Q: What surface of the target does this binder cover?

A: The target is a DUF4325 domain-containing protein from Methanimicrococcus sp. Hf6. The binder, an 86-residue minibinder, lays its first helix along a largely hydrophobic face of the target's C-terminal helix, while its strands and loops cover an adjoining patch of nonpolar, polar and charged residues. All structures and binding effects here are computed, not measured.

Q: The target sequence is MIIKATNHFKTGYSVEDSDILSNLIDSALANGEEKIIIDFTGIVDYCPAFFRFALTHRLEDMTREKYDERFRLIGLSELGKGAYKLTYDNMVSHYSLSPKARRELEKKLEELVQEYLY

The starting binder is SGPQLKINVLKYAFELLRKYRIKKPRIKADADIIVVAMPIALDPNVEEKAKEIGKEVEKKYPKVTASVQRKGGYVLLILVVDITDN

Backbone model:
């Protein structure tokens, strides 16, 4: 299956556009698609958060090997490649931590946020 | 380490939120990302402040990529931290 980005959304930047892509991917997976190609040709604005919200968060729910078999991105600019690589590498690193280590980090971060707010 | 770097970035973001007098921010931190939602209604200059905060964070922490965008009644400052082992 091929998702052509410019048919559906305008940027690789906004949360709104990331939600559109995420929903397209969810629909493809629900339909049993085993390989999803996302063609970014014509998209010029990118940030890592777009890919984080639309795609790389899925590394929580599948092995890296399965993720790499299932998803292929084409047509990225050099800016887009860099934004994707940053969050891809981050999520591989994060989900390589034990569940206990991840929970401890989440707890610390929430404590810091609560201390700031009060 | 990556987790310690994110903690340090979050604490610095708090200092900047105070410096720029950002009112009633909503803050979430998860894995590699920190999102600061800043109400537009409370400060007409909040988008420019968010951009300046993002620049200051990137200057102090080269491993952070900042972006700023509007969503609903908020300006979002989104900080993605390189948490890989380096």
């Amino acid at each position: 299956m091929i998702i052509k980005a410019t048919n559906h959304f305008k940027t690789g930047y906004s949360v709104e556009d990331s939600d559109i892509l995420s929903n397209l991917i969810d629909s493809a997976l629900a339909n049993g698609e085993e390989k999803i190609i996302i063609d970014f040709t014509g998209i010029v604005d990118y940030c890592p958060a777009f890919f984080r919200f639309a795609l790389t968060h899925r590394l929580e729910d599948m092995t890296r090997e399965k993720y790499d078999e299932r998803f292929r991105l084409i047509g990225l600019s050099e800016l887009g490649k860099g934004a994707y690589k940053l969050t891809y590498d981050n999520m591989v690193s994060h989900y390589s931590l034990s569940p206990k280590a991840r929970r401890e980090l989440e707890k610390k971060l929430e404590e810091l946020v609560q201390e700031y707010l009060y | 380490s990556g987790p310690q770097l994110k903690i340090n970035v979050l604490k610095y973001a708090f200092e900047l939120l105070r410096k720029y007098r950002i009112k009633k921010p909503r803050i979430k931190a998860d894995a590699d990302i920190i999102v600061v939602a800043m109400p537009i209604a409370l400060d007409p200059n909040v988008e420019e402040k968010a951009k300046e905060i993002g620049k200051e964070v990137e200057k102090k922490y080269p491993k952070v990529t900042a972006s700023v965008q509007r969503k609903g009644g908020y300006v979002l400052l989104i900080l993605v931290v390189d948490i890989t082992d380096n």

Each variant is built on the incumbent, the best design so far, and compared with it. What does R18→E + D82→P do in the binder?

A: It is predicted to impair binding, so the starting design stays. In the first helix, E18 keeps R18's contact with target Y116 and adds a hydrogen bond. In a loop, P82 gives up D82's contact with target L86, and binder V81 and I83 lose their backbone hydrogen bonds to target N90. Binder V68 loses its bond to target Y13 too. Proline's restricted backbone may distort the loop, though neither mutation is isolated.

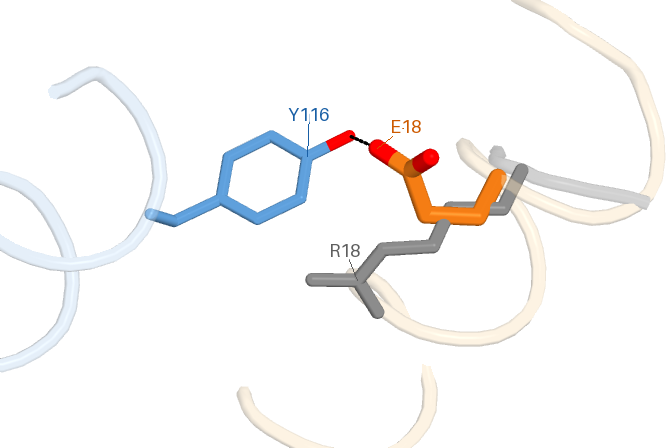
Binder R18→E beside target Y116, with the old side chain gray, the new one orange and the target's residues blue. Dashes in these pictures mark polar contacts in a single prediction; the text follows the consensus of the predictions, so the two can differ.

Q: What about F14→V + A29→W?

A: Predicted binding is much weaker. Helix residue F14 lies against target L112, V113 and Y116, whereas the smaller valine reaches only Y116. On the first strand, W29 extends alanine's contact with target L109 to E110 and V113, but binder I27 leaves target Y116. Bulk on the strand apparently cannot replace the ring on the helix.

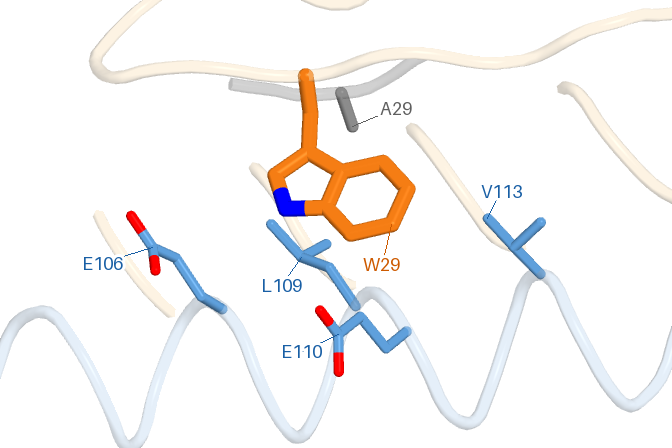
Binder A29→W with target E106, L109, E110 and V113.

Q: And I33→A + V81→Y?

A: This variant is far inferior by the score. I33, on the second strand, normally nestles against target A49, R52 and F53, and the backbone of V81, on the fourth, bonds to target N90. The variant cannot be placed reliably on the target, so its contacts are unknown. Lost isoleucine packing is one plausible cause, and a poorly accommodated tyrosine another.

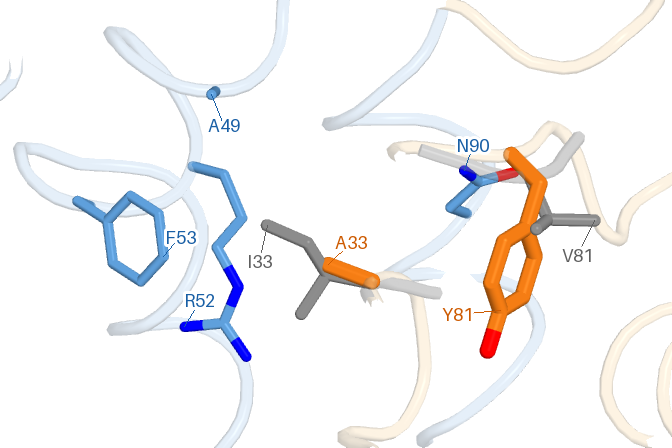
Binder I33→A + V81→Y with target A49, R52, F53 and N90.

Q: How does F14→Y + L17→E fare?

A: It is predicted to be strongly deleterious. Y14 keeps target Y116 but loses L112 and V113, and E17 loses leucine's contact with that same tyrosine. Binder I27 and A29 also lose their packing on the target helix. Adding a hydroxyl and a charge probably suits this oily surface poorly, although their effects cannot be separated.

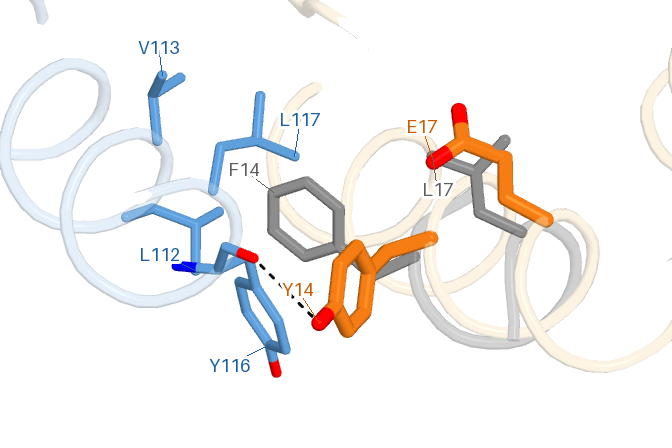
Binder F14→Y + L17→E with target L112, V113, Y116 and L117.

Q: What happens with I27→L + Q69→I?

A: Predicted binding is weaker. On the first strand, I27 rests on target V113 and Y116, while leucine only grazes V113. On the third, Q69 hydrogen-bonds to the backbone of target Y13 and V15. Isoleucine touches both residues, but its side chain cannot form those bonds. Either loss could explain the result.

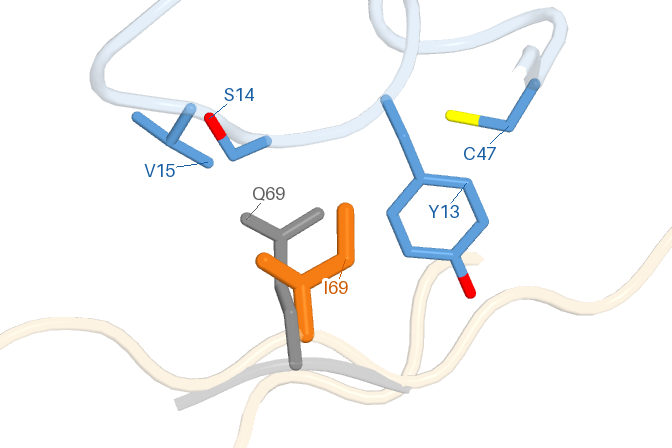
Binder Q69→I with target Y13, S14, V15 and C47.

Q: What does K71→Y do?

A: It is predicted to improve binding, and the variant becomes the incumbent. K71, on the third strand, touches target V15 and forms a salt bridge with target D19. Tyrosine keeps the V15 contact, hydrogen-bonds to D19 and also lies against target E16. The broader packing of a ring seems to outweigh the lost charge pair.

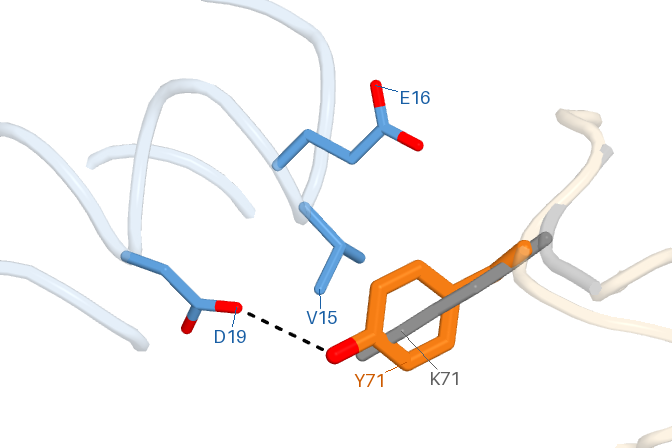
Binder K71→Y with target V15, E16 and D19.

Q: With Y71 in place, what about D32→N + S67→F?

A: The pair is predicted to impair binding severely. Loop residue D32 forms a salt bridge with target R52 and a hydrogen bond with target N90; neutral asparagine merely touches N90. On the third strand, F67 adds target P48 to serine's contacts with Y13 and C47, while binder T65 loses P48. The missing charge is a likely cause, but this pair alone cannot establish that.

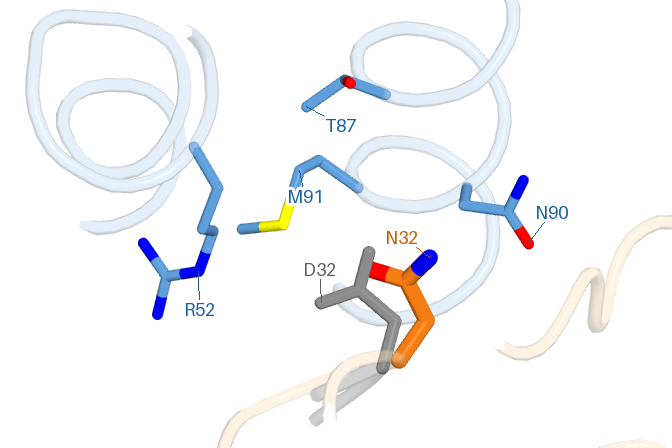
Binder D32→N with target R52, T87, N90 and M91.

Q: And F14→V + I83→F?

A: By the score, it is far inferior. V14 again loses target L112 and V113. In the C-terminal loop, F83 preserves isoleucine's packing and backbone bond with target N90 and adds target H94. Since the loop loses nothing, suspicion falls on the smaller side chain at binder position 14.

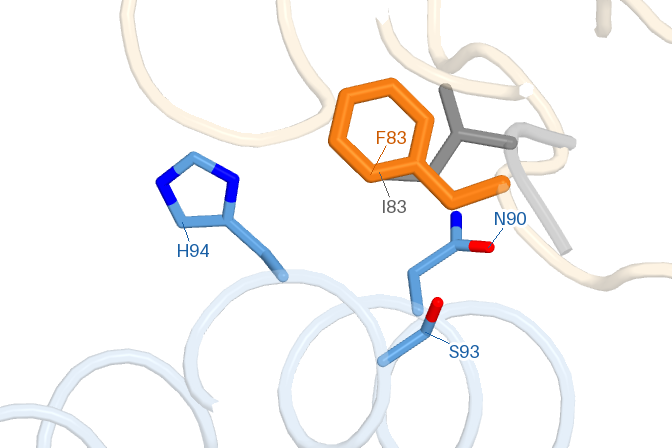
Binder I83→F with target N90, S93 and H94.

Q: How does Y71→K + L76→F compare?

A: Predicted binding is much weaker. K71 regains the salt bridge to target D19 but lacks the ring's packing on target V15 and E16. On the fourth strand, L76 only brushes V15, phenylalanine finds no stable contact, and binder I78 loses target A49. Undoing the tyrosine probably explains part of the drop, and F76 may add to it.

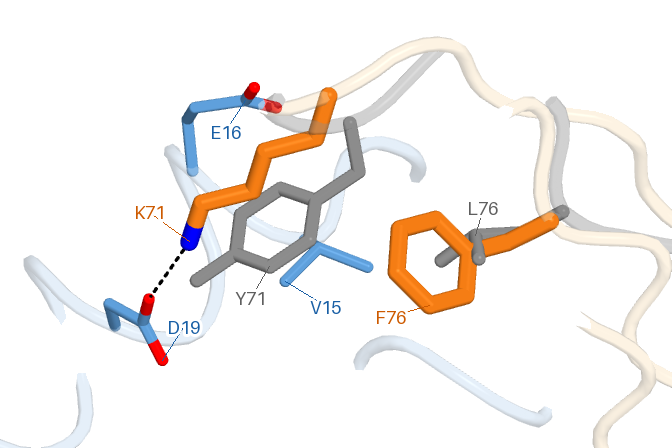
Binder Y71→K + L76→F with target V15, E16 and D19.

Q: What about P25→V?

A: The mutation is predicted to be neutral and is not kept. Proline and valine at this loop position both just skim target Y116 and L117, so little changes at the interface.

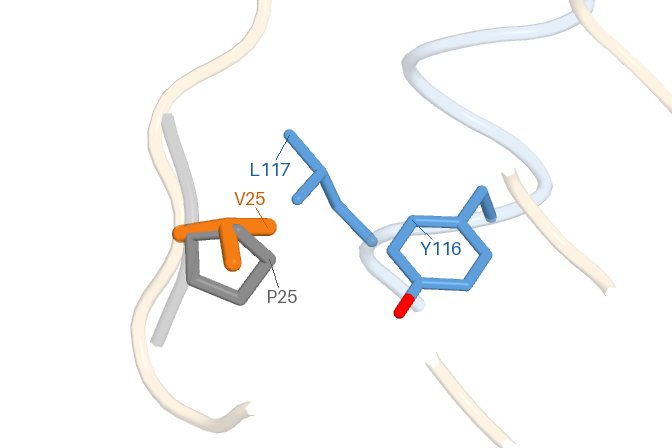
Binder P25→V with target Y116 and L117.

Q: And R26→K?

A: Predicted binding is essentially unchanged, and the incumbent stays. This first-strand position keeps its positive charge, and neither side chain consistently touches the target.

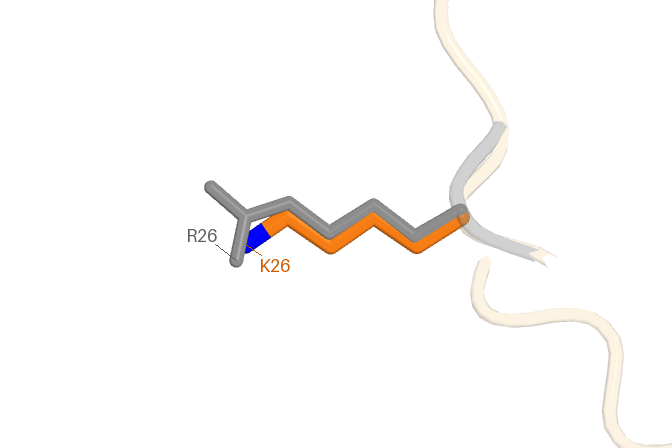
Binder R26→K, with no target residue near enough to be drawn.

Q: What comes of R18→F + D30→I?

A: It is inferior by the score. F18 makes only glancing contact with target Y116, where arginine packs against it. On the first strand, I30 has a backbone hydrogen bond to target R52 but lacks D30's salt bridge to it. Removing the aspartate may relieve repulsion from nearby target E106, but apparently not enough to offset these losses.

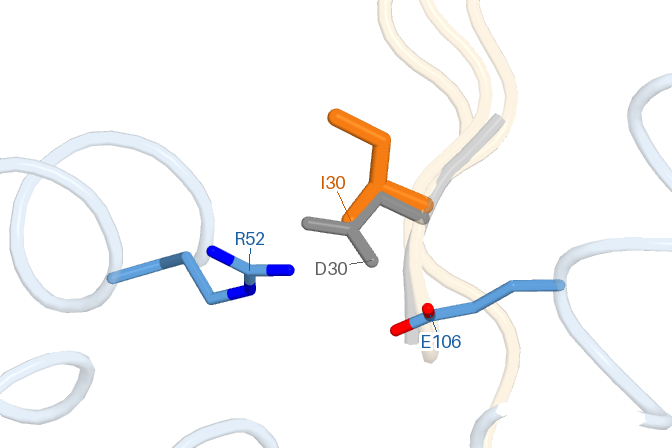
Binder D30→I with target R52 and E106.

Q: How about S67→D + V68→Y?

A: Together they are predicted to be neutral, and neither is carried forward. D67 touches target Y13 and C47 as serine does. Y68 keeps valine's hydrogen bond to target Y13, which uses the binder's backbone and so need not depend on the side chain.

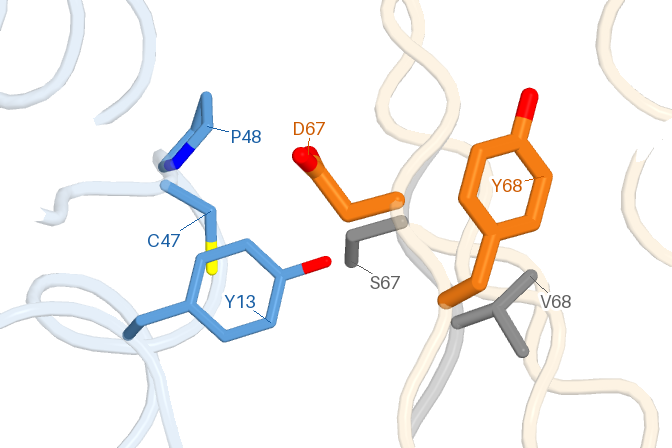
Binder S67→D + V68→Y with target Y13, C47 and P48.

Q: What does Q69→Y do?

A: This mutation is predicted to be strongly deleterious. Tyrosine lies along target Y13, S14 and V15 and still bonds to the Y13 backbone, but loses glutamine's bond to V15. Binder V68 also loses its backbone bond to Y13, and binder S67 its packing there. The ring probably disturbs a strand alignment that the slimmer amide supports.

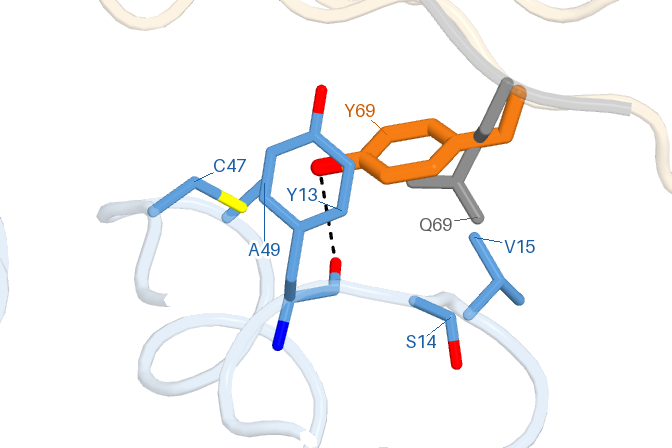
Binder Q69→Y with target Y13, S14, V15, C47 and A49.

Q: And A31→S + V80→T?

A: The variant is about level by the score, so the incumbent remains. In its loop, S31 keeps alanine's contact with target H94, loses target M91 and gains a hydrogen bond to target R52. On the fourth strand, T80, shaped much like valine, retains target P48 and L86 but loses A49. These changes may be minor or may cancel.

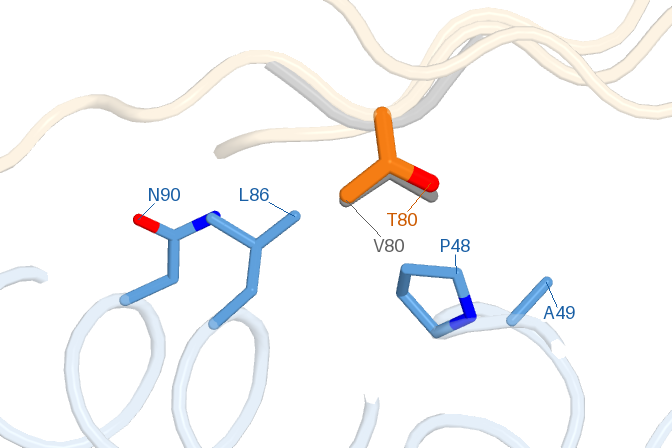
Binder V80→T with target P48, A49, L86 and N90.

Q: What happens with K6→I + Y74→D?

A: Predicted binding is much stronger, and both mutations join Y71 in the new incumbent. Direct contacts do not explain it: helix residue K6 rests on target L109, isoleucine only grazes target L105 and L109, and position 74 on the fourth strand has no lasting target contact either way. Elsewhere, binder I7, D32 and I83 gain packing on target L105, R52 and H94, respectively, while binder V80 loses target L86. The binder may settle better overall, but neither mutation can be credited alone.

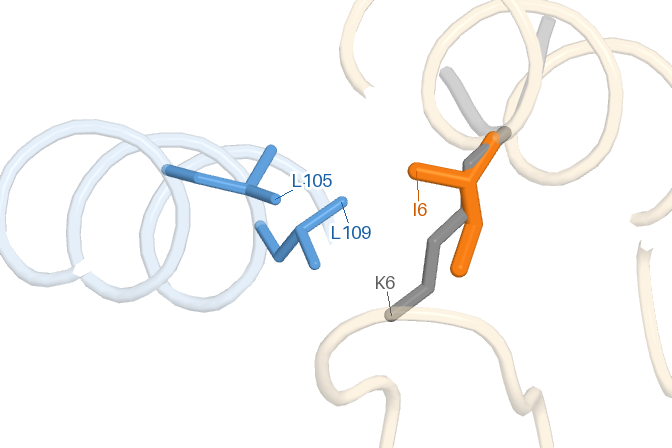
Binder K6→I with target L105 and L109.

Q: What does S67→F do by itself on this incumbent?

A: It is predicted to be neutral and is not kept. Serine here touches target Y13, and phenylalanine adds target C47 and P48, while neighboring binder residues gain some packing and lose some. This tolerance suggests that D32→N drives the drop seen when the two are paired, although the background differs.

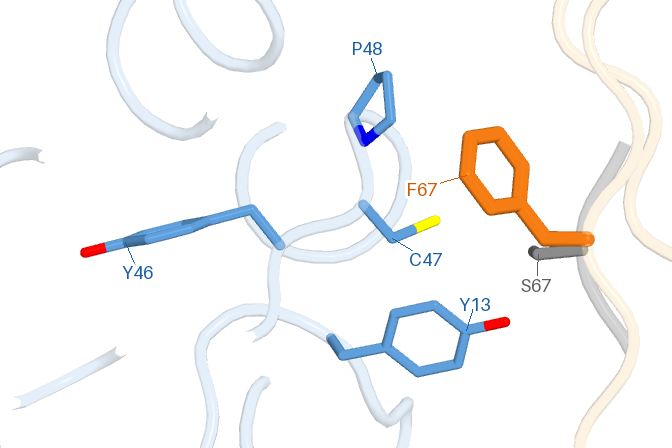
Binder S67→F with target Y13, Y46, C47 and P48.

Q: And Y71→W?

A: Predicted binding is about the same, so tyrosine stays. Tryptophan keeps the packing on target V15 and E16 without the hydrogen bond to target D19. Aromatic packing therefore seems to matter more here than that bond.

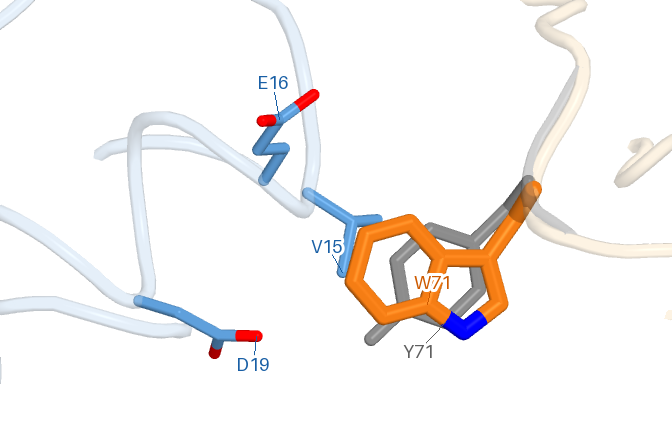
Binder Y71→W with target V15, E16 and D19.

Q: Which design is best overall?

A: The one carrying K6→I + K71→Y + Y74→D. It is far superior to the start by the score, and its interface is predicted with confidence.

Its sequence is SGPQLIINVLKYAFELLRKYRIKKPRIKADADIIVVAMPIALDPNVEEKAKEIGKEVEKKYPKVTASVQRYGGDVLLILVVDITDN

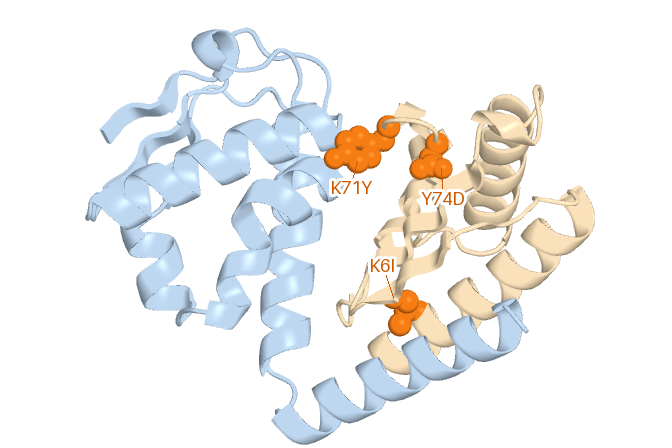
The whole final complex, with the target pale blue, the binder pale orange and the side chains that differ from the start as orange spheres.

Q: What does this target want from a binder?

A: Against target L112, V113 and Y116, the predictions favor hydrophobic packing from binder F14, supported by L17 and I27. Around target R52, they favor acidic D30 and D32 beside hydrophobic I33, with the backbone of binder V81 and I83 bonded to target N90. These preferences are inferred from paired mutations. Single mutations give firmer support for glutamine at binder position 69, bonding to the backbone of target Y13 and V15, and an aromatic ring at 71, against target V15 and E16. Binder I6 and D74 are favored as a pair, for unclear reasons.

Binder positions 25, 26, 31, 67, 68 and 80 appear tolerant. The predictions argue against a smaller or more polar residue at 14, removing the charge at 30 or 32, trimming 33, placing a bulky ring at 69 or putting proline at 82.